# Tuning an antibody against a PTS sugar transporter subunit

The target is subunit IIA of a PTS sugar transporter from the Terrabacteria group. The site spans helices and neighboring loops, mixing charged and hydrophobic side chains.

Target sequence: MNEILTKDSIILNANITSKDECFNFLVKKAIDLNIATDHDELYKSFWIREKEMSTGFTDGIAIPHAKSSCILRPAIIFIKNNTGIQWESLDGKLVNIIISIIVPQNSENDLHLRLLSKLAKKLMDENFRAQISFSNSVNDIYQELSIVLINT

Starting antibody Fv: VH: EVQLVESGGGLVQPGRSLRLSCTASGFYFKDADIDWVRQAPGKGLEWVAEIDYEDGELHTEYAESVKGRFTISRDDSKSIVYLQMNSLRTEDTALYYCTRFDFDIGPGTPIGGIDVWGKGTTVTVSS VL: DIQMTQSPSSVSASVGDRVTITCRASQSISSYLNWYQQKPGKAPKLLIYKASLLQSGVPSRFSGSGSGTDFTLTISSLQPEDFASYFCQQFYSGTKTFGGGTKVEME

Structure prediction before any mutation:
Amino acid sequence: MNEILTKDSIILNANITSKDECFNFLVKKAIDLNIATDHDELYKSFWIREKEMSTGFTDGIAIPHAKSSCILRPAIIFIKNNTGIQWESLDGKLVNIIISIIVPQNSENDLHLRLLSKLAKKLMDENFRAQISFSNSVNDIYQELSIVLINT
Amino acid sequence: EVQLVESGGGLVQPGRSLRLSCTASGFYFKDADIDWVRQAPGKGLEWVAEIDYEDGELHTEYAESVKGRFTISRDDSKSIVYLQMNSLRTEDTALYYCTRFDFDIGPGTPIGGIDVWGKGTTVTVSS
Amino acid sequence: DIQMTQSPSSVSASVGDRVTITCRASQSISSYLNWYQQKPGKAPKLLIYKASLLQSGVPSRFSGSGSGTDFTLTISSLQPEDFASYFCQQFYSGTKTFGGGTKVEME
Repeated sequence: MNEILTKDSIILNANITSKDECFNFLVKKAIDLNIATDHDELYKSFWIREKEMSTGFTDGIAIPHAKSSCILRPAIIFIKNNTGIQWESLDGKLVNIIISIIVPQNSENDLHLRLLSKLAKKLMDENFRAQISFSNSVNDIYQELSIVLINT
Repeated sequence: EVQLVESGGGLVQPGRSLRLSCTASGFYFKDADIDWVRQAPGKGLEWVAEIDYEDGELHTEYAESVKGRFTISRDDSKSIVYLQMNSLRTEDTALYYCTRFDFDIGPGTPIGGIDVWGKGTTVTVSS
Repeated sequence: DIQMTQSPSSVSASVGDRVTITCRASQSISSYLNWYQQKPGKAPKLLIYKASLLQSGVPSRFSGSGSGTDFTLTISSLQPEDFASYFCQQFYSGTKTFGGGTKVEME
């Protein structure tokens, strides 16, 4: 199985200014890492999901996710942004932590739902949330996110 | 299509043992949080025990009322959860449900709940 | 262990009545609380998750509120199918404890 998370998909100190710019950044990263093949289709998939209901999460986190035929393999892309981005989160806070999950249209065993479920379970853990929010270490964030993927 | 089927209930005397089984189908078993929940006749729901994987390691929890007497375990190759009940008491008499607790990304927060209940298996502890 | 104290233990009510059920946690559970409905002879079903979010297919006469330690389930206008037992459950910790239940009975 291709790795769902690599250190190259963990981006710290980004300077993204809007949700739309964030989706373009995520799409470019996915193509550069050979995770996806079509810029416009993946970008549209992020917006289709976002328009159903904001993916803004509590405490400065957003979880933009997409399922598309242009995605070659499942992946997690993590971004820690230097500033807050307006994401229309229900708690009204700006977002500076982005955890994006993208999966192929034909993923096995409902992988999309399984990854979201595992991340949701882990996000209830305040130590996990603190580690991903305050760490400036790619290695530490990689280890914390890799825990989400155990048994996948 | 998702199912949990309990078996192994019966009538036993106080101090004896019983083992319940919960057979799962229709979902990826290894990801699942499986809980036993019991209901004494005419009474409310009581959470009994949980088994899941946390950080890749097997994790179990028990209600104080059964700690030290009951053991939950799983066989991932067979998709079965077991509840070994030792030193049974009359207050352990109940309908025992096997349940799946599922997590999801909700509107701005993690959510979770029991989304699958078995039909239950009856344990009666009586002289 | 987080203890859940549910009240009342029973309510006699008529169709059309407003019914209020409360649940109190022994420590803050944020909003990590579910409500379940159980009809006689049946397994419980999820009614409200995360204190206030209605499960799909649940009528809008049901509502939930609260955060921290004090939570409320309200049925704004009781219907014949609503005579049942109701249980809260916390899922803030791994021990997923239930309240003692409230039986809503026809007067």

All structures and binding outcomes here are computed, and none has been checked by experiment. Each round modifies the template, meaning the best design so far. Numbering is sequential along each chain.

## Round 1: Heavy-chain T109D and P110L, light-chain S52N

Of the original residues, only P110 has a steady contact, with target F57. The bottom line is far poorer predicted binding. The variant has no reliable pose, so contacts cannot explain the drop.

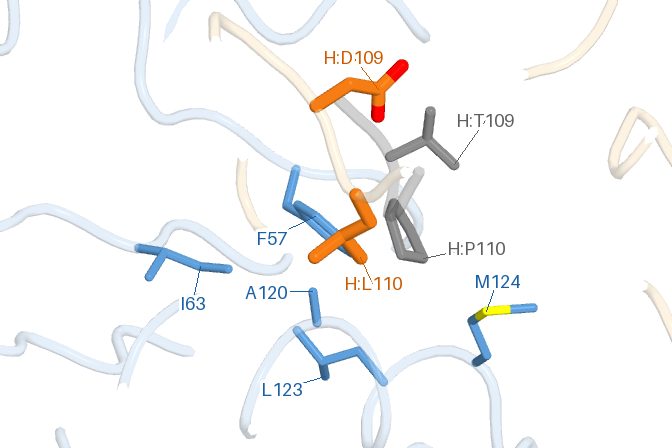
Heavy-chain P110L and T109D, overlaid on the template's pose near target F57, I63 and A120, with old side chains gray, new ones orange and target residues blue. The close-ups each come from a single predicted structure, whose polar contacts are dashed; the text counts only contacts that most of the models share.

## Round 2: Heavy-chain F103Y and G108Y, light-chain F91M

F103 lies against target A120, K121 and M124, and its backbone hydrogen-bonds to S117. G108 grazes target G56 and L90, while F91 meets target M124. Relative to the template, this variant is predicted to bind worse.

Y108 reaches target M53, but Y103 loses the hydrogen bond and M91 makes no steady contact. Those losses may outweigh the new packing.

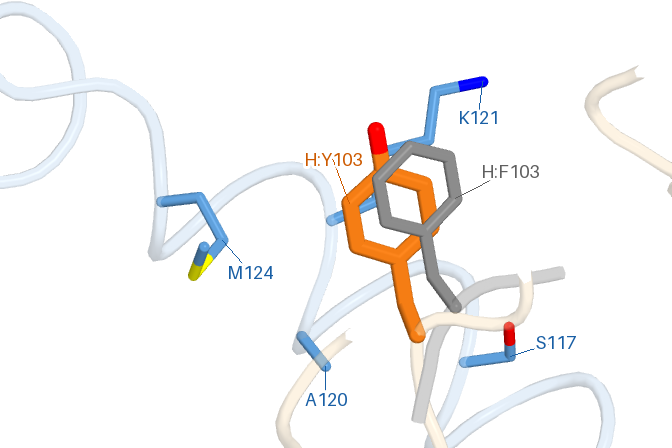
Heavy-chain F103Y beside target S117, A120, K121 and M124.

## Round 3: Heavy-chain Y28I, T109Y and P110F

Y28 rests against target R114 and P110 against target F57, while T109 has no steady partner. The computed call is weakened binding.

I28 still meets R114, Y109 engages target T55 and G56, and F110 covers target F57, I63 and A120. Heavy-chain I105 loses I63, suggesting that the added bulk competes for an occupied surface.

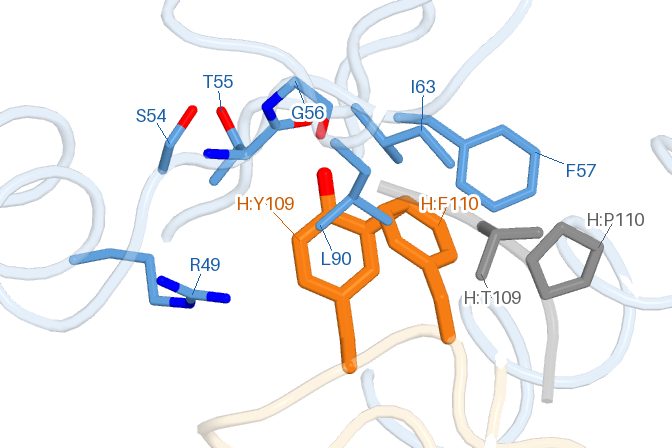
Heavy-chain P110F and T109Y near target T55, G56, F57 and I63.

## Round 4: Heavy-chain P107E

P107 only brushes target M53. All told, the variant is expected to bind about the same, so the starting design remains the template. The glutamate skims target R49, M53 and L113 without forming a salt bridge, which may be why its charge adds little.

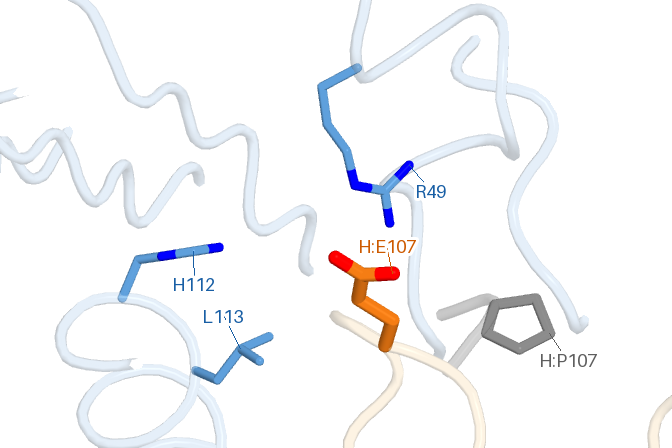
Heavy-chain P107E near target R49, H112 and L113, with the template overlaid on the new pose.

## Round 5: Heavy-chain D102Y and G112A, light-chain Y92K

D102 grazes target S117, Y92 grazes target E126, and G112 has no steady contact. The bottom line is improved predicted binding, and this becomes the template.

K92 forms a salt bridge with E126, Y102 settles against S117, and A112 brushes target M124, which light-chain F91 releases. Charge pairing and added packing plausibly help, though their contributions cannot be separated.

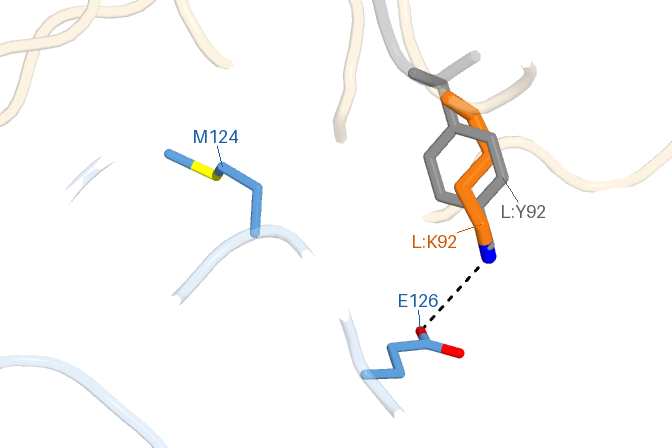
Light-chain Y92K beside target M124 and E126.

## Round 6: Heavy-chain D104S

D104 makes only glancing contact with target A120. Relative to the template, D104S is predicted to bind better and is carried forward.

Serine lightly touches target S117 and A120. Elsewhere, light-chain S30 and K50 gain hydrogen bonds to target E126 and T58, respectively. A smaller, uncharged residue may let the whole antibody seat better.

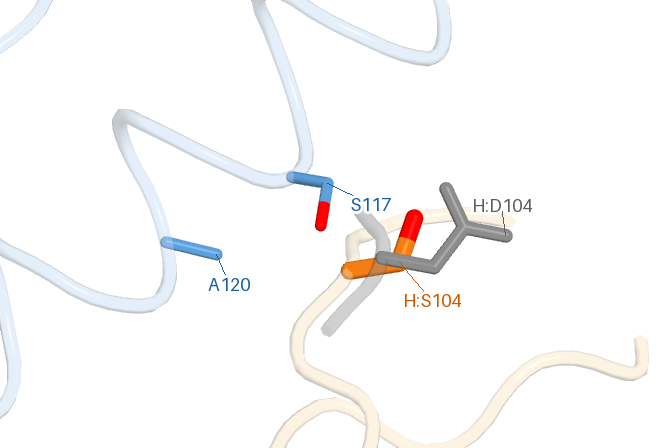
Heavy-chain D104S beside target S117 and A120.

## Round 7: Heavy-chain F103L, light-chain S30Y and Y49L

F103 covers target A120, K121 and M124, S30 hydrogen-bonds to target E126, and framework Y49 skims target L90. All told, the variant binds far more weakly in the model.

The pose shifts. L103 loses M124, Y30 lacks serine's hydrogen bond, and L49 has no steady partner. Light-chain Y32 also loses hydrogen bonds to target M124 and R129, so disruption around M124 is a likely cause.

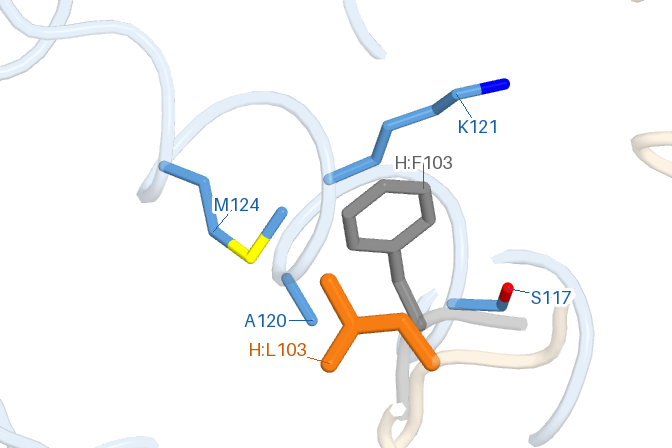
Heavy-chain F103L with target S117, A120, K121 and M124.

## Round 8: Heavy-chain D33Q, D52W and F103K

The original residues converge on target K121, the aspartates through salt bridges and F103 through packing. The computed call is greatly weakened binding.

No trustworthy pose emerges. Removing negative charges while adding a positive one beside a target lysine could be costly, but no modelled contacts confirm this.

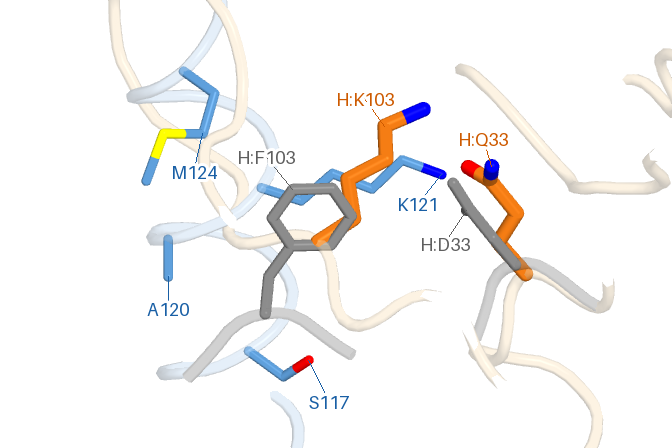
Heavy-chain F103K and D33Q, overlaid on the template's pose near target S117, A120, K121 and M124.

## Round 9: Heavy-chain Y102F, S104A and I111L

Y102 leans on target S117, S104 brushes target S117 and A120, and I111 contacts target F57, L90 and M124. The bottom line is poorer predicted binding.

F102 now only grazes S117, A104 brushes just A120, and L111 loses L90. Light-chain S30 also loses its bond to target E126. These small losses probably add up.

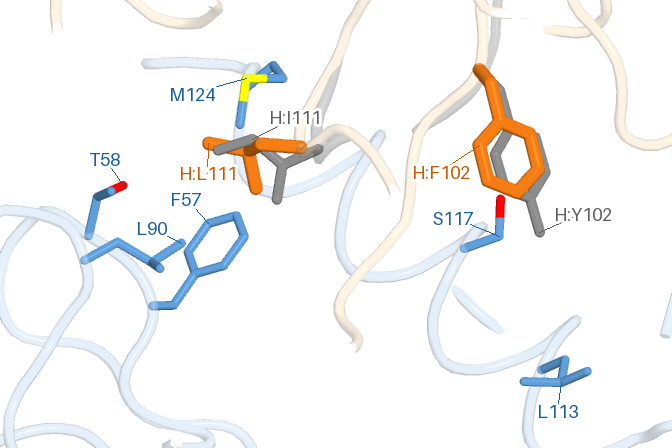
Heavy-chain I111L and Y102F near target F57, L90, S117 and M124.

## Round 10: Heavy-chain P107E

In the current template, P107 sits against target M53. Relative to that template, P107E is predicted to bind about the same and is not kept. Glutamate trades M53 for a faint touch on target R49, suggesting that the proline's packing contributes little.

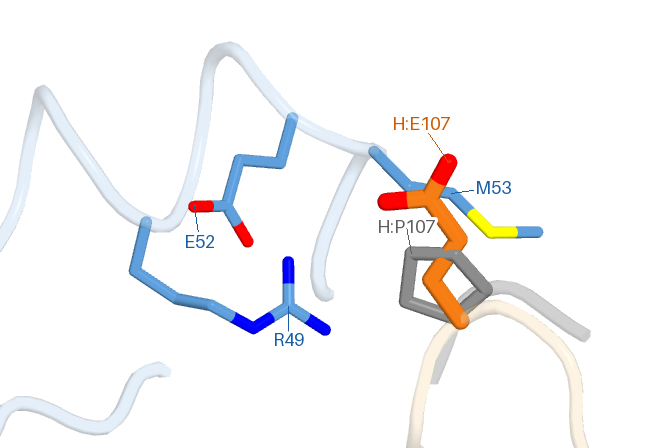
Heavy-chain P107E near target R49, E52 and M53.

## Round 11: Heavy-chain D52K and Y53Q

D52 forms a salt bridge with target K121, and Y53's backbone hydrogen-bonds to the same lysine. The computed call is improved binding, making this the new template.

Q53 keeps the hydrogen bond, which needs no particular side chain, while K52 hardly contacts K121. The contacts do not explain the gain, although heavy-chain D33 still pairs with K121 and may make D52 dispensable.

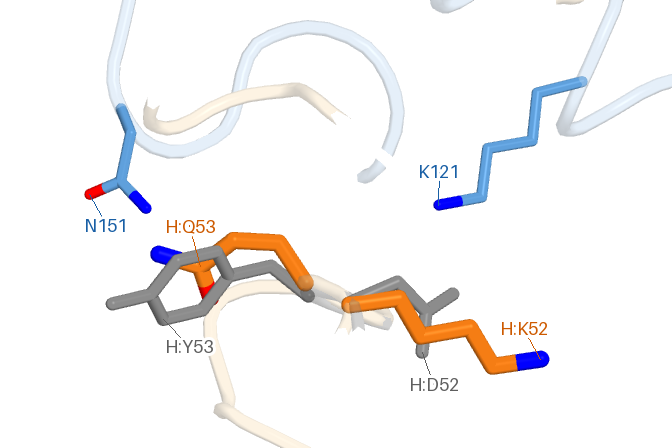
Heavy-chain Y53Q and D52K near target K121 and N151.

## Round 12: Heavy-chain S104L

S104 just brushes target A120. All told, the variant is expected to bind far more weakly.

Leucine skims target L113, L116, S117 and A120 without nestling against any of them. There is probably too little room beside this helix for a bulky residue. A light contact need not mean there is a cavity to fill.

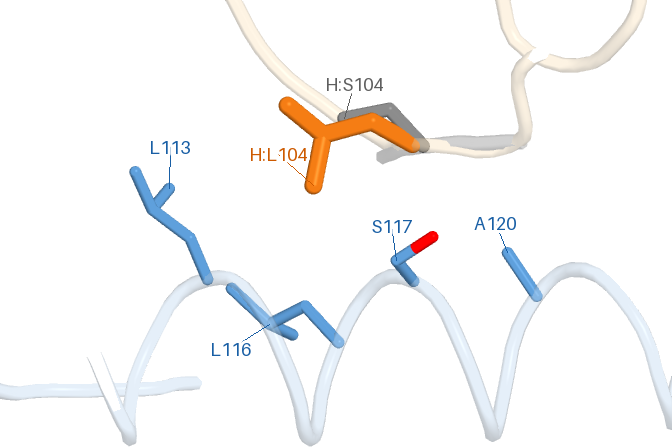
Heavy-chain S104L beside target L113, L116, S117 and A120.

## Round 13: Heavy-chain Y28E, light-chain L53M

Y28 lies against target R114, and L53 against target L90. The bottom line is far poorer predicted binding.

M53 keeps its partner, but E28 only grazes R114 and forms no salt bridge. Losing the ring's packing against arginine is a plausible cause, though the methionine may also contribute.

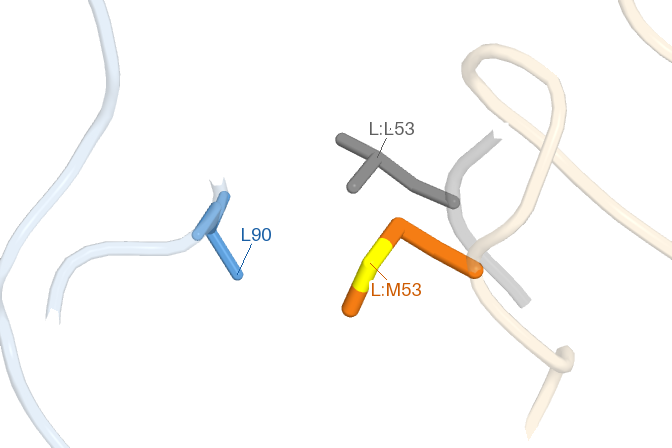
Light-chain L53M beside target L90.

## Round 14: Heavy-chain G106K, light-chain K50S

G106 skims target R49. K50 hydrogen-bonds to target T58, forms a salt bridge with D59 and lies against M124. Relative to the template, the variant is predicted to bind far worse.

Neither new residue holds a steady contact. The pose shifts, with heavy-chain P110 gaining target F57 as heavy-chain I105 loses it. Serine likely cannot replace lysine's reach and charge, and losing glycine may also strain the heavy-chain loop.

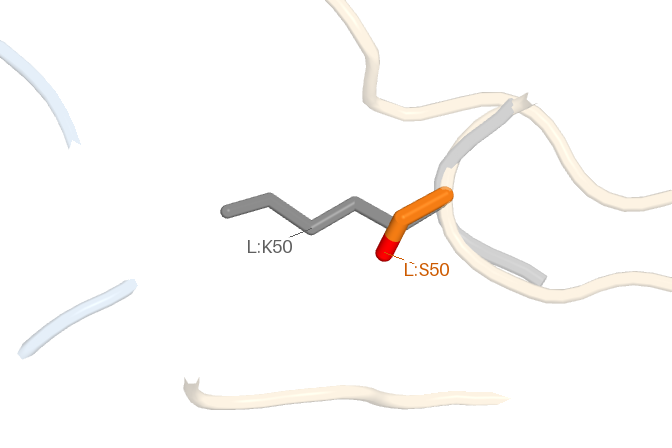
Light-chain K50S, with the template overlaid on the new pose and no target residue close enough to draw.

## What this target wants

The best design comes from round 11 and is predicted to bind far better than the start. It carries heavy-chain D52K, Y53Q, D102Y, D104S and G112A, plus light-chain Y92K.

Final sequence: VH: EVQLVESGGGLVQPGRSLRLSCTASGFYFKDADIDWVRQAPGKGLEWVAEIKQEDGELHTEYAESVKGRFTISRDDSKSIVYLQMNSLRTEDTALYYCTRFYFSIGPGTPIAGIDVWGKGTTVTVSS VL: DIQMTQSPSSVSASVGDRVTITCRASQSISSYLNWYQQKPGKAPKLLIYKASLLQSGVPSRFSGSGSGTDFTLTISSLQPEDFASYFCQQFKSGTKTFGGGTKVEME

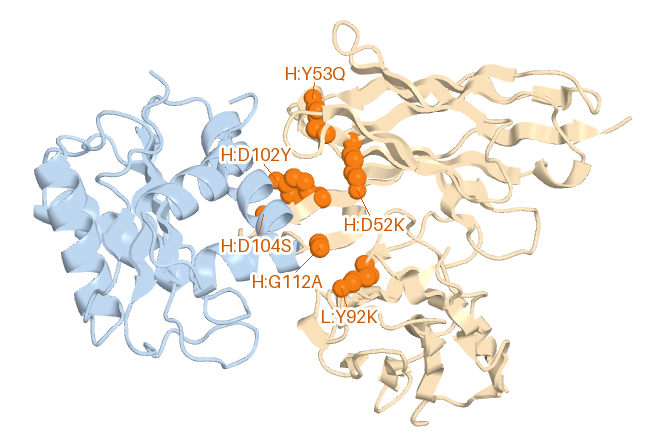
The final complex, with the target pale blue, the antibody pale orange and side chains that differ from the start as orange spheres.

The predictions favor a hydrophobic center: heavy-chain F103 against target A120, K121 and M124, and heavy-chain I105 against target F57, I63 and A120. Alongside them, heavy-chain Y102 meets target S117, and small, polar serine is the best residue tried at heavy-chain 104.

Around that center, they favor complementary charges. Heavy-chain D31 pairs with target R114 and K118, heavy-chain D33 with K121, and heavy-chain D55 with K122. Light-chain K50 and K92 answer target D59 and E126. Further support comes from heavy-chain Y28 on target R114, light-chain Y32 on target M124 and R129, and light-chain L53 on target L90.

The predictions argue against bulk at heavy-chain 104. They also caution against replacing heavy-chain Y28, F103 or P110, or light-chain K50, although that evidence comes only from combined changes.